# What an antibody Fv needs against a PqqD family protein

The target is a PqqD family protein from *Terasakiella pusilla*.

Target sequence: MSIQESSVILRSDHVLSTEIDDEVVLMHTKNGQYYGLDAISGYIWQKLEAPILVSDLFSQLIQEYQEEEERIRLDSLRLLDKMLTSKLIEIKD

Starting Fv (H: is the heavy chain and L: the light chain, each numbered sequentially as shown): VH: QVQLQQPGADLVRPGVSVKLSCKASGYTITKHIMNWVKQRPGQGLEWIGMILPEFDLIRLSQKFKDKATLTVDKSSSTAYMQLSSPTSEDSAVYYCARNRGIRGGFDYWGQGTLVTVSA VL: DIVLTQSPASLTVSLGQRATISCRASKSVEGLLYQLLEWYQQKPGQPPKLLIYRAYKLASGIPARFSGSGSRTDFTLTINPVEADDVATYYCQQSSSNVYTFGGGTKLEIK

Folding the sequences together gives this model.
Amino acid sequence: MSIQESSVILRSDHVLSTEIDDEVVLMHTKNGQYYGLDAISGYIWQKLEAPILVSDLFSQLIQEYQEEEERIRLDSLRLLDKMLTSKLIEIKD
Amino acid sequence: QVQLQQPGADLVRPGVSVKLSCKASGYTITKHIMNWVKQRPGQGLEWIGMILPEFDLIRLSQKFKDKATLTVDKSSSTAYMQLSSPTSEDSAVYYCARNRGIRGGFDYWGQGTLVTVSA
Amino acid sequence: DIVLTQSPASLTVSLGQRATISCRASKSVEGLLYQLLEWYQQKPGQPPKLLIYRAYKLASGIPARFSGSGSRTDFTLTINPVEADDVATYYCQQSSSNVYTFGGGTKLEIK
């Protein structure tokens, strides 16, 4: 299953997070993997405190960052797919 | 101004556990991952393990699970690695090294402690 | 464990020339955001010094004649031009798994 702009996504219940020196640290409590998020990835994580439509998330990213719109969308989709595969986020049905 | 201070040498008797120290200054020790690395004379680098005190997170390589114990004392800003039951194969330089961020390389290293396990 | 194989084991280069050092991983070192492969320089009697992190990024104070390239399993450290101060052993490291590993090292000499 892959994330599309029509998807609604949310944080997994099995992920602990905290901030350390302006990075977001994630730890998956079931597999013990940990991750560091900065810049755009940290911003995305903050927006996932509640479920969000991916196209709305992309609109917020485009407004927040001075980068090419299509690059933001492609790079963010790739990141979200990796977060889904790593079980950091889920698709809401 | 980040510094990791290690004793230069430690002479150790076989079988007598030794506790190596790494005093951190210039940052908050509990907010960063601390790693330990072994290097035998003329050999490459071996990662022993890491500790991130903020999460009570410890990871050890399988080779060192029964050999090394990692701790941090926040009040003295000091990381420790205890080597249990030392043998001549434990004679090496042991480095402490701080992570750059959460995943990435080690941006600050101690000068290393030369551990010699006498016969 | 992810095994890192460095080649060559030793390398002799003339001053002012280009040196290239390879690191091949047994599994992809691609993390969530970055290629999690690092390069270190170590001179005798000194701790290692971080040169490159996240495969491509220069560490603080490292001259631009050092660069990194590659992705997933195949990575290269390039030194161009080689200077006398570059005589050292170079190590790659992966930080993508919970168990970090180093390559076996490459000794650089100047002829």

All structures and outcomes below are computed, so every change in binding is a prediction, not a measurement.

## H:F55T, H:I102L and H:R103F

This variant combined one mutation in CDR-H2 with two in CDR-H3. It scored far below the starting design, which remained the running best. H:F55 had sat against the target's T18, V25 and M27, and H:I102 against E23, V25, Y34 and G36. H:R103 had packed on Y34 and hydrogen-bonded to its backbone. The variant's model was too uncertain to show what replaced these contacts. Trading an aromatic ring for a small polar side chain and a charged one for a greasy one may both have hurt, but the three effects can't be separated.

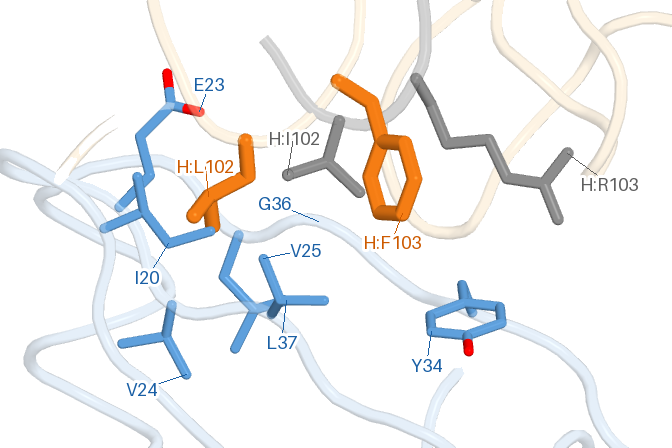
H:I102L and H:R103F with the target's I20, E23, V24, V25, Y34, G36 and L37; the old side chains are gray, the new ones orange and the target blue. The close-ups each come from a single predicted structure, whose polar contacts are dashed; the text follows the consensus of the predictions, so the two can differ.

## L:L33I

The mutation swapped one aliphatic side chain for another of equal size in CDR-L1. The variant was inferior by a wide margin, so the starting design stayed in front. L:L33 had packed on the target's S41 and L79, whereas the isoleucine was modelled against D38 instead. Losing a greasy neighbor and gaining an acidic one is probably a poor trade for an aliphatic side chain.

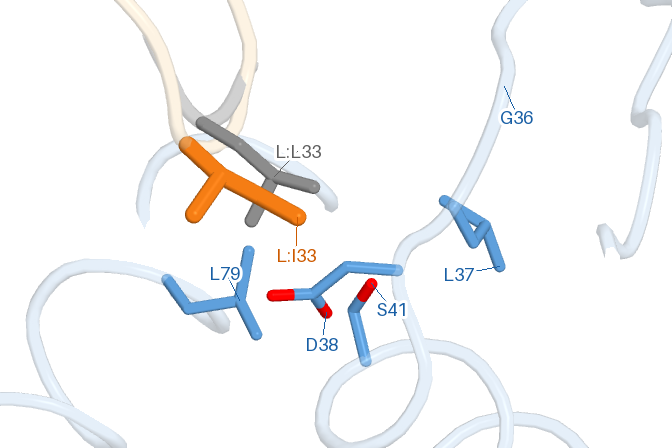
L:L33I beside the target's G36, L37, D38, S41 and L79.

## L:N98I

Here a polar CDR-L3 residue became a hydrophobic one. The predicted loss was large, and the mutation was dropped. In the starting design, L:N98 hydrogen-bonded to the backbone of the target's G32 and packed on Q33 and Y34. No trustworthy placement emerged for the isoleucine. Its side chain cannot hydrogen-bond, which likely accounts for at least part of the drop.

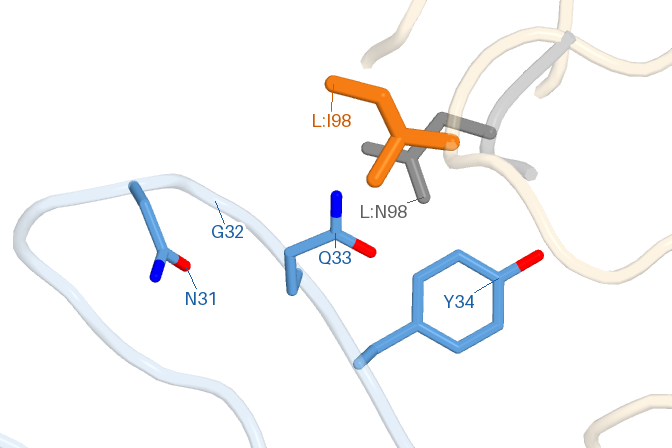
L:N98I near the target's N31, G32, Q33 and Y34.

## L:G31S

This mutation added a small hydroxyl-bearing side chain in CDR-L1. The variant scored level with the starting design, which was kept. L:G31 had made only marginal contact with the target's K82, and the serine made similarly slight contact with Y35. Next door, L:L33 moved from S41 to R78. A small side chain that gains so little contact would not be expected to change much.

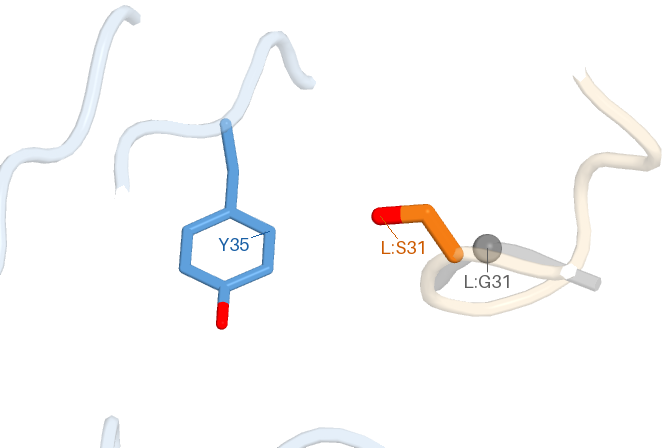
L:G31S and the target's Y35.

## H:H32D

In CDR-H1, histidine gave way to aspartate. The variant was expected to reduce affinity severely, and the starting design held its place. H:H32 had hydrogen-bonded to the target's D21. With aspartate there, the model gave no dependable contacts. The likely problem is charge: the mutation set a negative side chain where its partner was also negative.

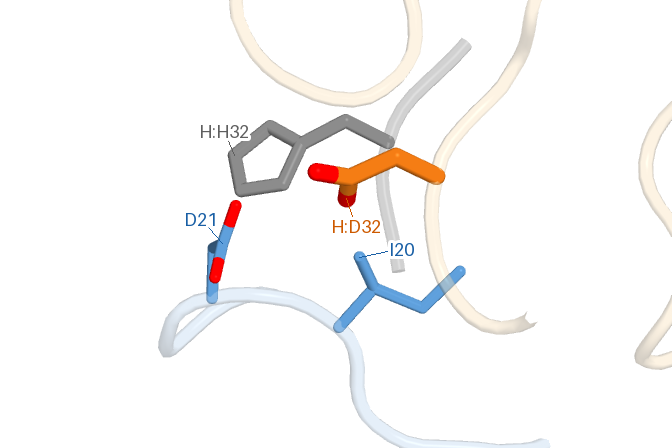
H:H32D with the target's I20 and D21.

## L:L33V

L:L33 was changed again, this time to the shorter valine. The variant landed far below the starting design and was not carried forward. The leucine's contacts with the target's S41 and L79 could not be replaced by any the model was sure of. Valine's smaller greasy surface may have been too little to fill the spot.

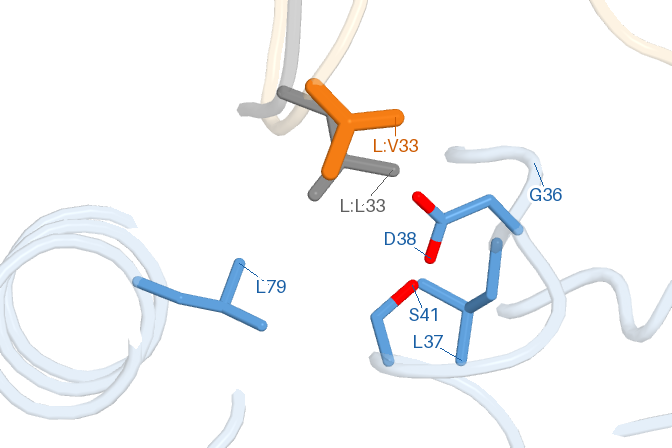
L:L33V with the target's G36, L37, D38, S41 and L79.

## H:G101R

This mutation put a long, positively charged side chain in CDR-H3 where there had been none. The variant was superior by the score and became the running best. H:G101 had only grazed the target's E23. The arginine packed on E23 and formed salt bridges with D22, E23 and D38, although H:H32 lost its hydrogen bond to D21. A positive charge among three acidic residues is a plausible reason for the predicted gain.

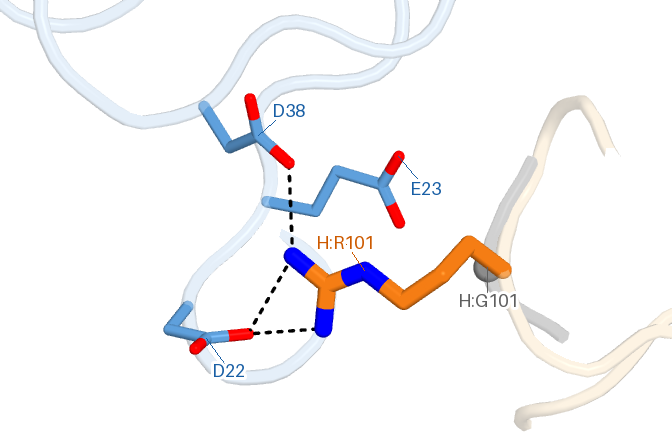
H:G101R among the target's D22, E23 and D38.

## L:S97L

A small polar residue in CDR-L3 became a larger hydrophobic one. The variant scored below the running best, so the H:G101R design was retained. Position 97 itself hardly changed, with serine and leucine alike only brushing the target's Q33. The differences lay elsewhere: H:R101 lost its salt bridges with E23 and D38, and L:R54 lost its own with D38. Those losses fit the lower score, but the contacts don't show why this mutation would cause them.

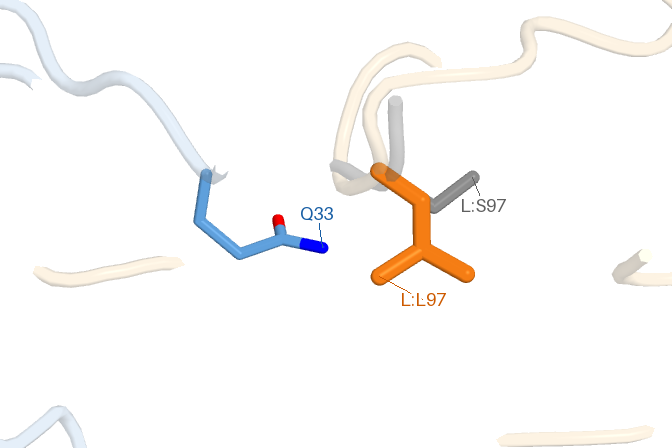
L:S97L and the target's Q33.

## H:H32Y, L:G31H and L:L33I

This variant joined a CDR-H1 mutation to two in CDR-L1. It matched the running best without passing it, so none of the three was adopted. H:H32 had no steady partner by this stage, and the tyrosine hydrogen-bonded to the target's D21. L:H31 packed on Y35, while L:I33 kept L79 and exchanged S41 for R78. Against that, H:E54 came away from I20, and H:R101 lost its salt bridges with E23 and D38. The new contacts may simply have offset the lost ones.

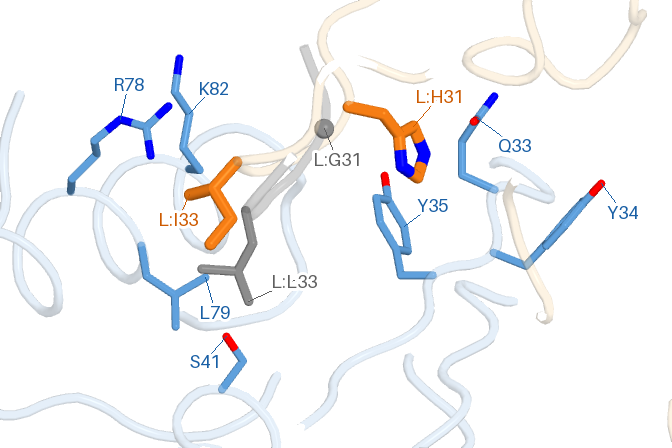
L:L33I and L:G31H with the target's Q33, Y34, Y35, S41, R78, L79 and K82.

## H:L57I, H:R100Y and L:L33I

One mutation each in CDR-H2, CDR-H3 and CDR-L1 made up this variant. It was inferior to the running best, which did not change. H:L57 had packed on the target's Y34, but the isoleucine only skimmed M27. Position H:100 had no steady contact before or after. L:I33 left S41 and L79 for L37 and D38. H:K31 and H:E54 also moved off I20, and the salt bridge from H:R101 to E23 disappeared. Weaker hydrophobic contact and a lost charge pair probably both mattered, though the blame can't be divided among the mutations.

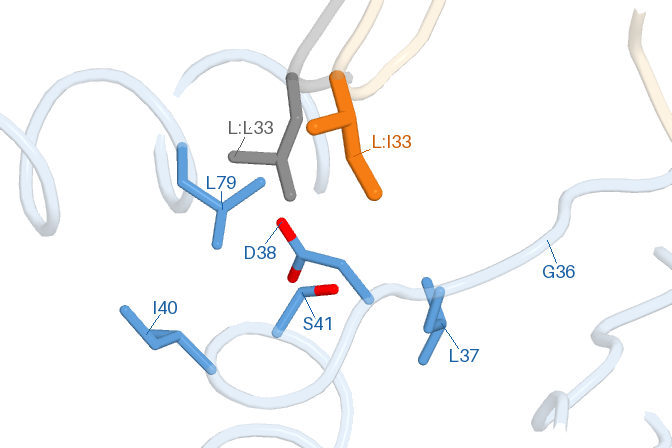
L:L33I with the target's G36, L37, D38, I40, S41 and L79.

## H:L52F

This CDR-H2 mutation replaced an aliphatic side chain with a bulkier aromatic one. The variant was expected to reduce affinity, and the running best stood. Both leucine and phenylalanine packed on the target's I20, so the local contact survived. However, H:K31 left I20, and H:R101 lost its salt bridges with E23 and D38. L:L32 and L:L33 gained some packing, on L79 and on L37 and D38 respectively. The extra bulk may have disturbed the surroundings.

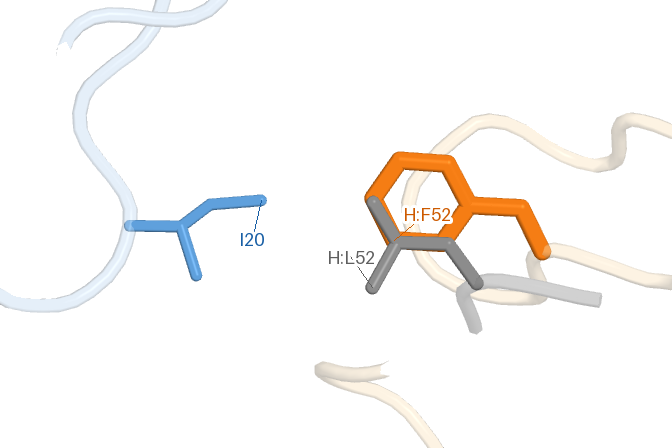
H:L52F against the target's I20.

## L:L33V again

The same valine was now placed in the H:G101R design. This time the variant scored about the same as the running best, which was kept. The leucine had packed on the target's S41 and L79, and the valine touched both only lightly. The contacts don't explain why this mutation was so costly in the starting design and nearly neutral here.

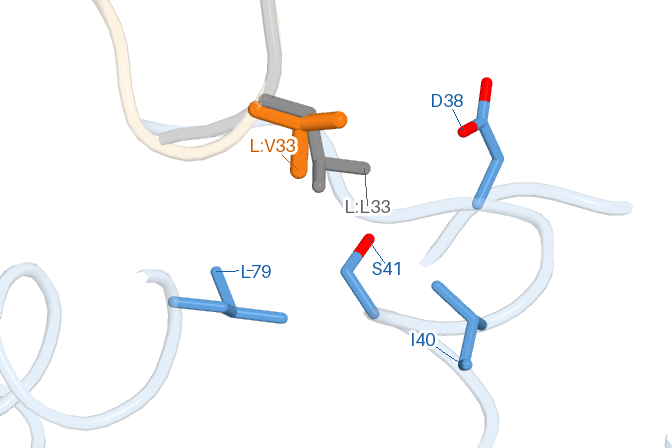
L:L33V with the target's D38, I40, S41 and L79.

## H:L57V

This mutation shortened a hydrophobic side chain in CDR-H2. The variant scored below the running best and was set aside. H:L57 had packed on the target's Y34, while the valine made only slight contact with M27. H:I102 also lost G36, and H:R101 lost its salt bridges with E23 and D38, despite new packing by L:L32 and L:L33. The smaller side chain likely covered less of the target's greasy surface.

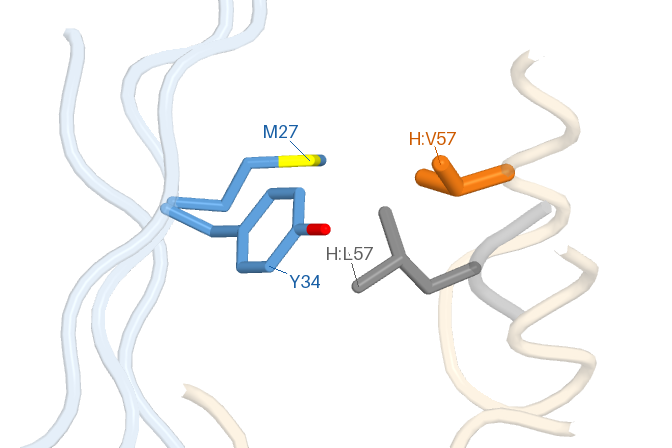
H:L57V near the target's M27 and Y34.

## H:I102A, L:G31H and L:L33I

Here a CDR-H3 truncation was paired with two CDR-L1 mutations. The variant was superior by the score, and all three mutations were carried into the new running best. H:A102 gave up the isoleucine's packing on the target's E23, V25, Y34 and G36, but kept the backbone hydrogen bond to E23. L:H31 packed on Y35 and hydrogen-bonded to the backbone of G36, and L:I33 packed on R78 and L79. The binder also shifted: H:H32 and H:I33 moved onto I20, and H:E54 exchanged I20 for a hydrogen bond to T18. The smaller alanine may have made room for this shift, but no variant isolated its effect.

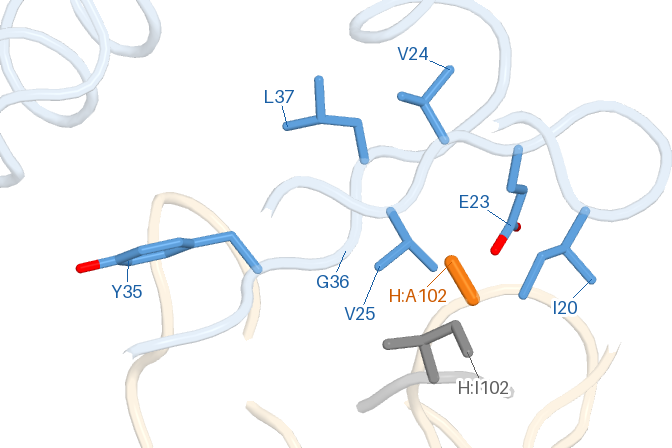
H:I102A with the target's I20, E23, V24, V25, Y35, G36 and L37.

## H:L57N, H:R59K and L:Y100D

Two CDR-H2 mutations were combined with one in CDR-L3. The result was level with the running best, which was retained. H:N57 kept the target's M27 but lost Y34. H:K59 preserved the arginine's hydrogen bond to the backbone of G32, as a side chain of the same charge plausibly could. L:D100 lost the tyrosine's hydrogen bond to Y34, and H:I33 came off I20. Why these losses cost so little is not clear from the contacts.

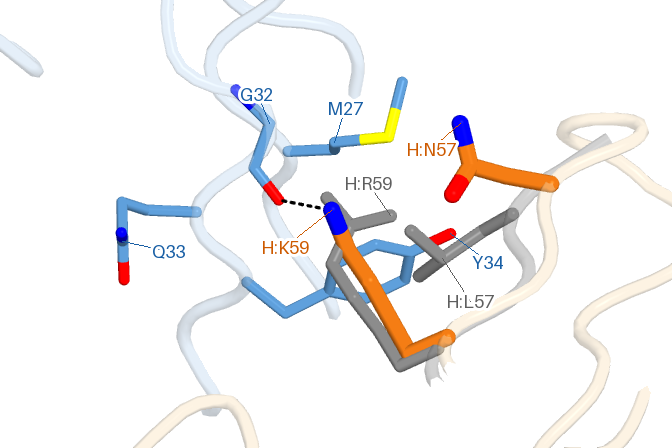
H:L57N and H:R59K with the target's M27, G32, Q33 and Y34.

## H:E54L

In CDR-H2, an acidic side chain became a hydrophobic one of similar size. The variant scored about even with the running best, so H:E54 stayed. The glutamate had both packed on and hydrogen-bonded to the target's T18. The leucine could only pack there, and H:I33 lost I20. The retained packing may have made up for the missing hydrogen bond.

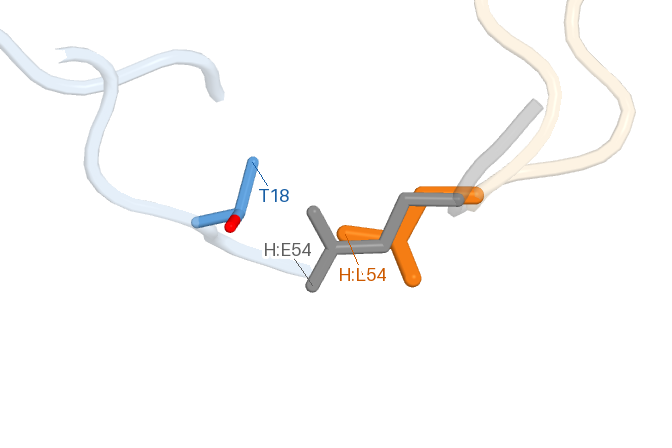
H:E54L beside the target's T18.

## H:H32L, H:R100H and L:R54K

This variant changed CDR-H1, CDR-H3 and CDR-L2 together. It was inferior by the score, and the running best survived. H:L32 still packed on the target's I20. H:R100 and L:R54 had each formed a salt bridge with E23, and neither the histidine nor the lysine kept it. L:K54 also made only faint contact with D38. Losing two charge pairs on one acidic residue is a reasonable explanation, though the two positions weren't tested apart.

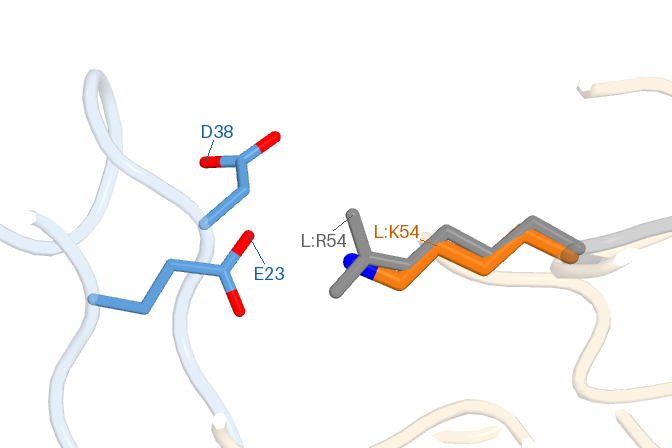
L:R54K with the target's E23 and D38.

## The overall best

The best design carried H:G101R, H:I102A, L:G31H and L:L33I, and was predicted to be far better than the starting Fv.

Final design: VH: QVQLQQPGADLVRPGVSVKLSCKASGYTITKHIMNWVKQRPGQGLEWIGMILPEFDLIRLSQKFKDKATLTVDKSSSTAYMQLSSPTSEDSAVYYCARNRRARGGFDYWGQGTLVTVSA VL: DIVLTQSPASLTVSLGQRATISCRASKSVEHLIYQLLEWYQQKPGQPPKLLIYRAYKLASGIPARFSGSGSRTDFTLTINPVEADDVATYYCQQSSSNVYTFGGGTKLEIK

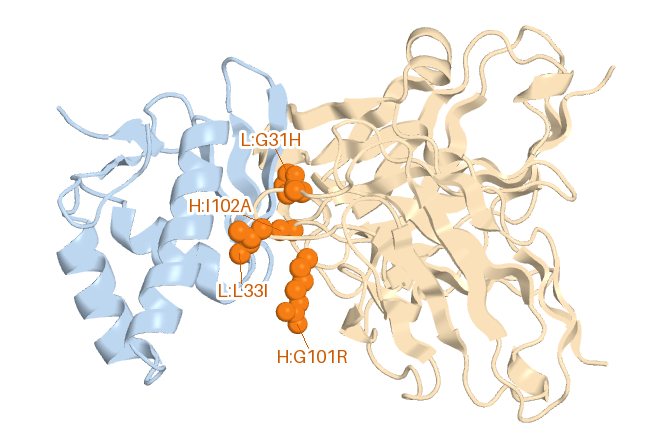
The whole final complex, with the target in pale blue, the binder in pale orange and the side chains that differ from the start as orange spheres.

## What this target wants from a binder

The predictions favor positive charge facing the target's acidic D22 and E23. H:R101 is the clearest case, since its mutation was tested alone. H:R100 and L:R54 also pair with E23 in the final model, but were changed only alongside other residues. Acidic side chains near D21 look risky, as H:H32D showed.

The strand residues T18, V25, M27 and Y34 favor hydrophobic cover from CDR-H2. H:F55 supplies much of it, though it was replaced only within a triple variant. At H:57, leucine is the safer choice: valine alone scored lower, while asparagine held level only in company. H:L52 is best left alone.

At the G32 edge, a side chain that can hydrogen-bond is favored. L:N98 should stay polar, and at H:59 either arginine or lysine appears workable.

L:33 depends on its surroundings. Isoleucine and valine were both very costly in the starting design, yet valine was neutral after H:G101R, and isoleucine belongs to the best design alongside L:H31 and H:A102. Those three are best treated as a set, because their separate contributions remain unknown.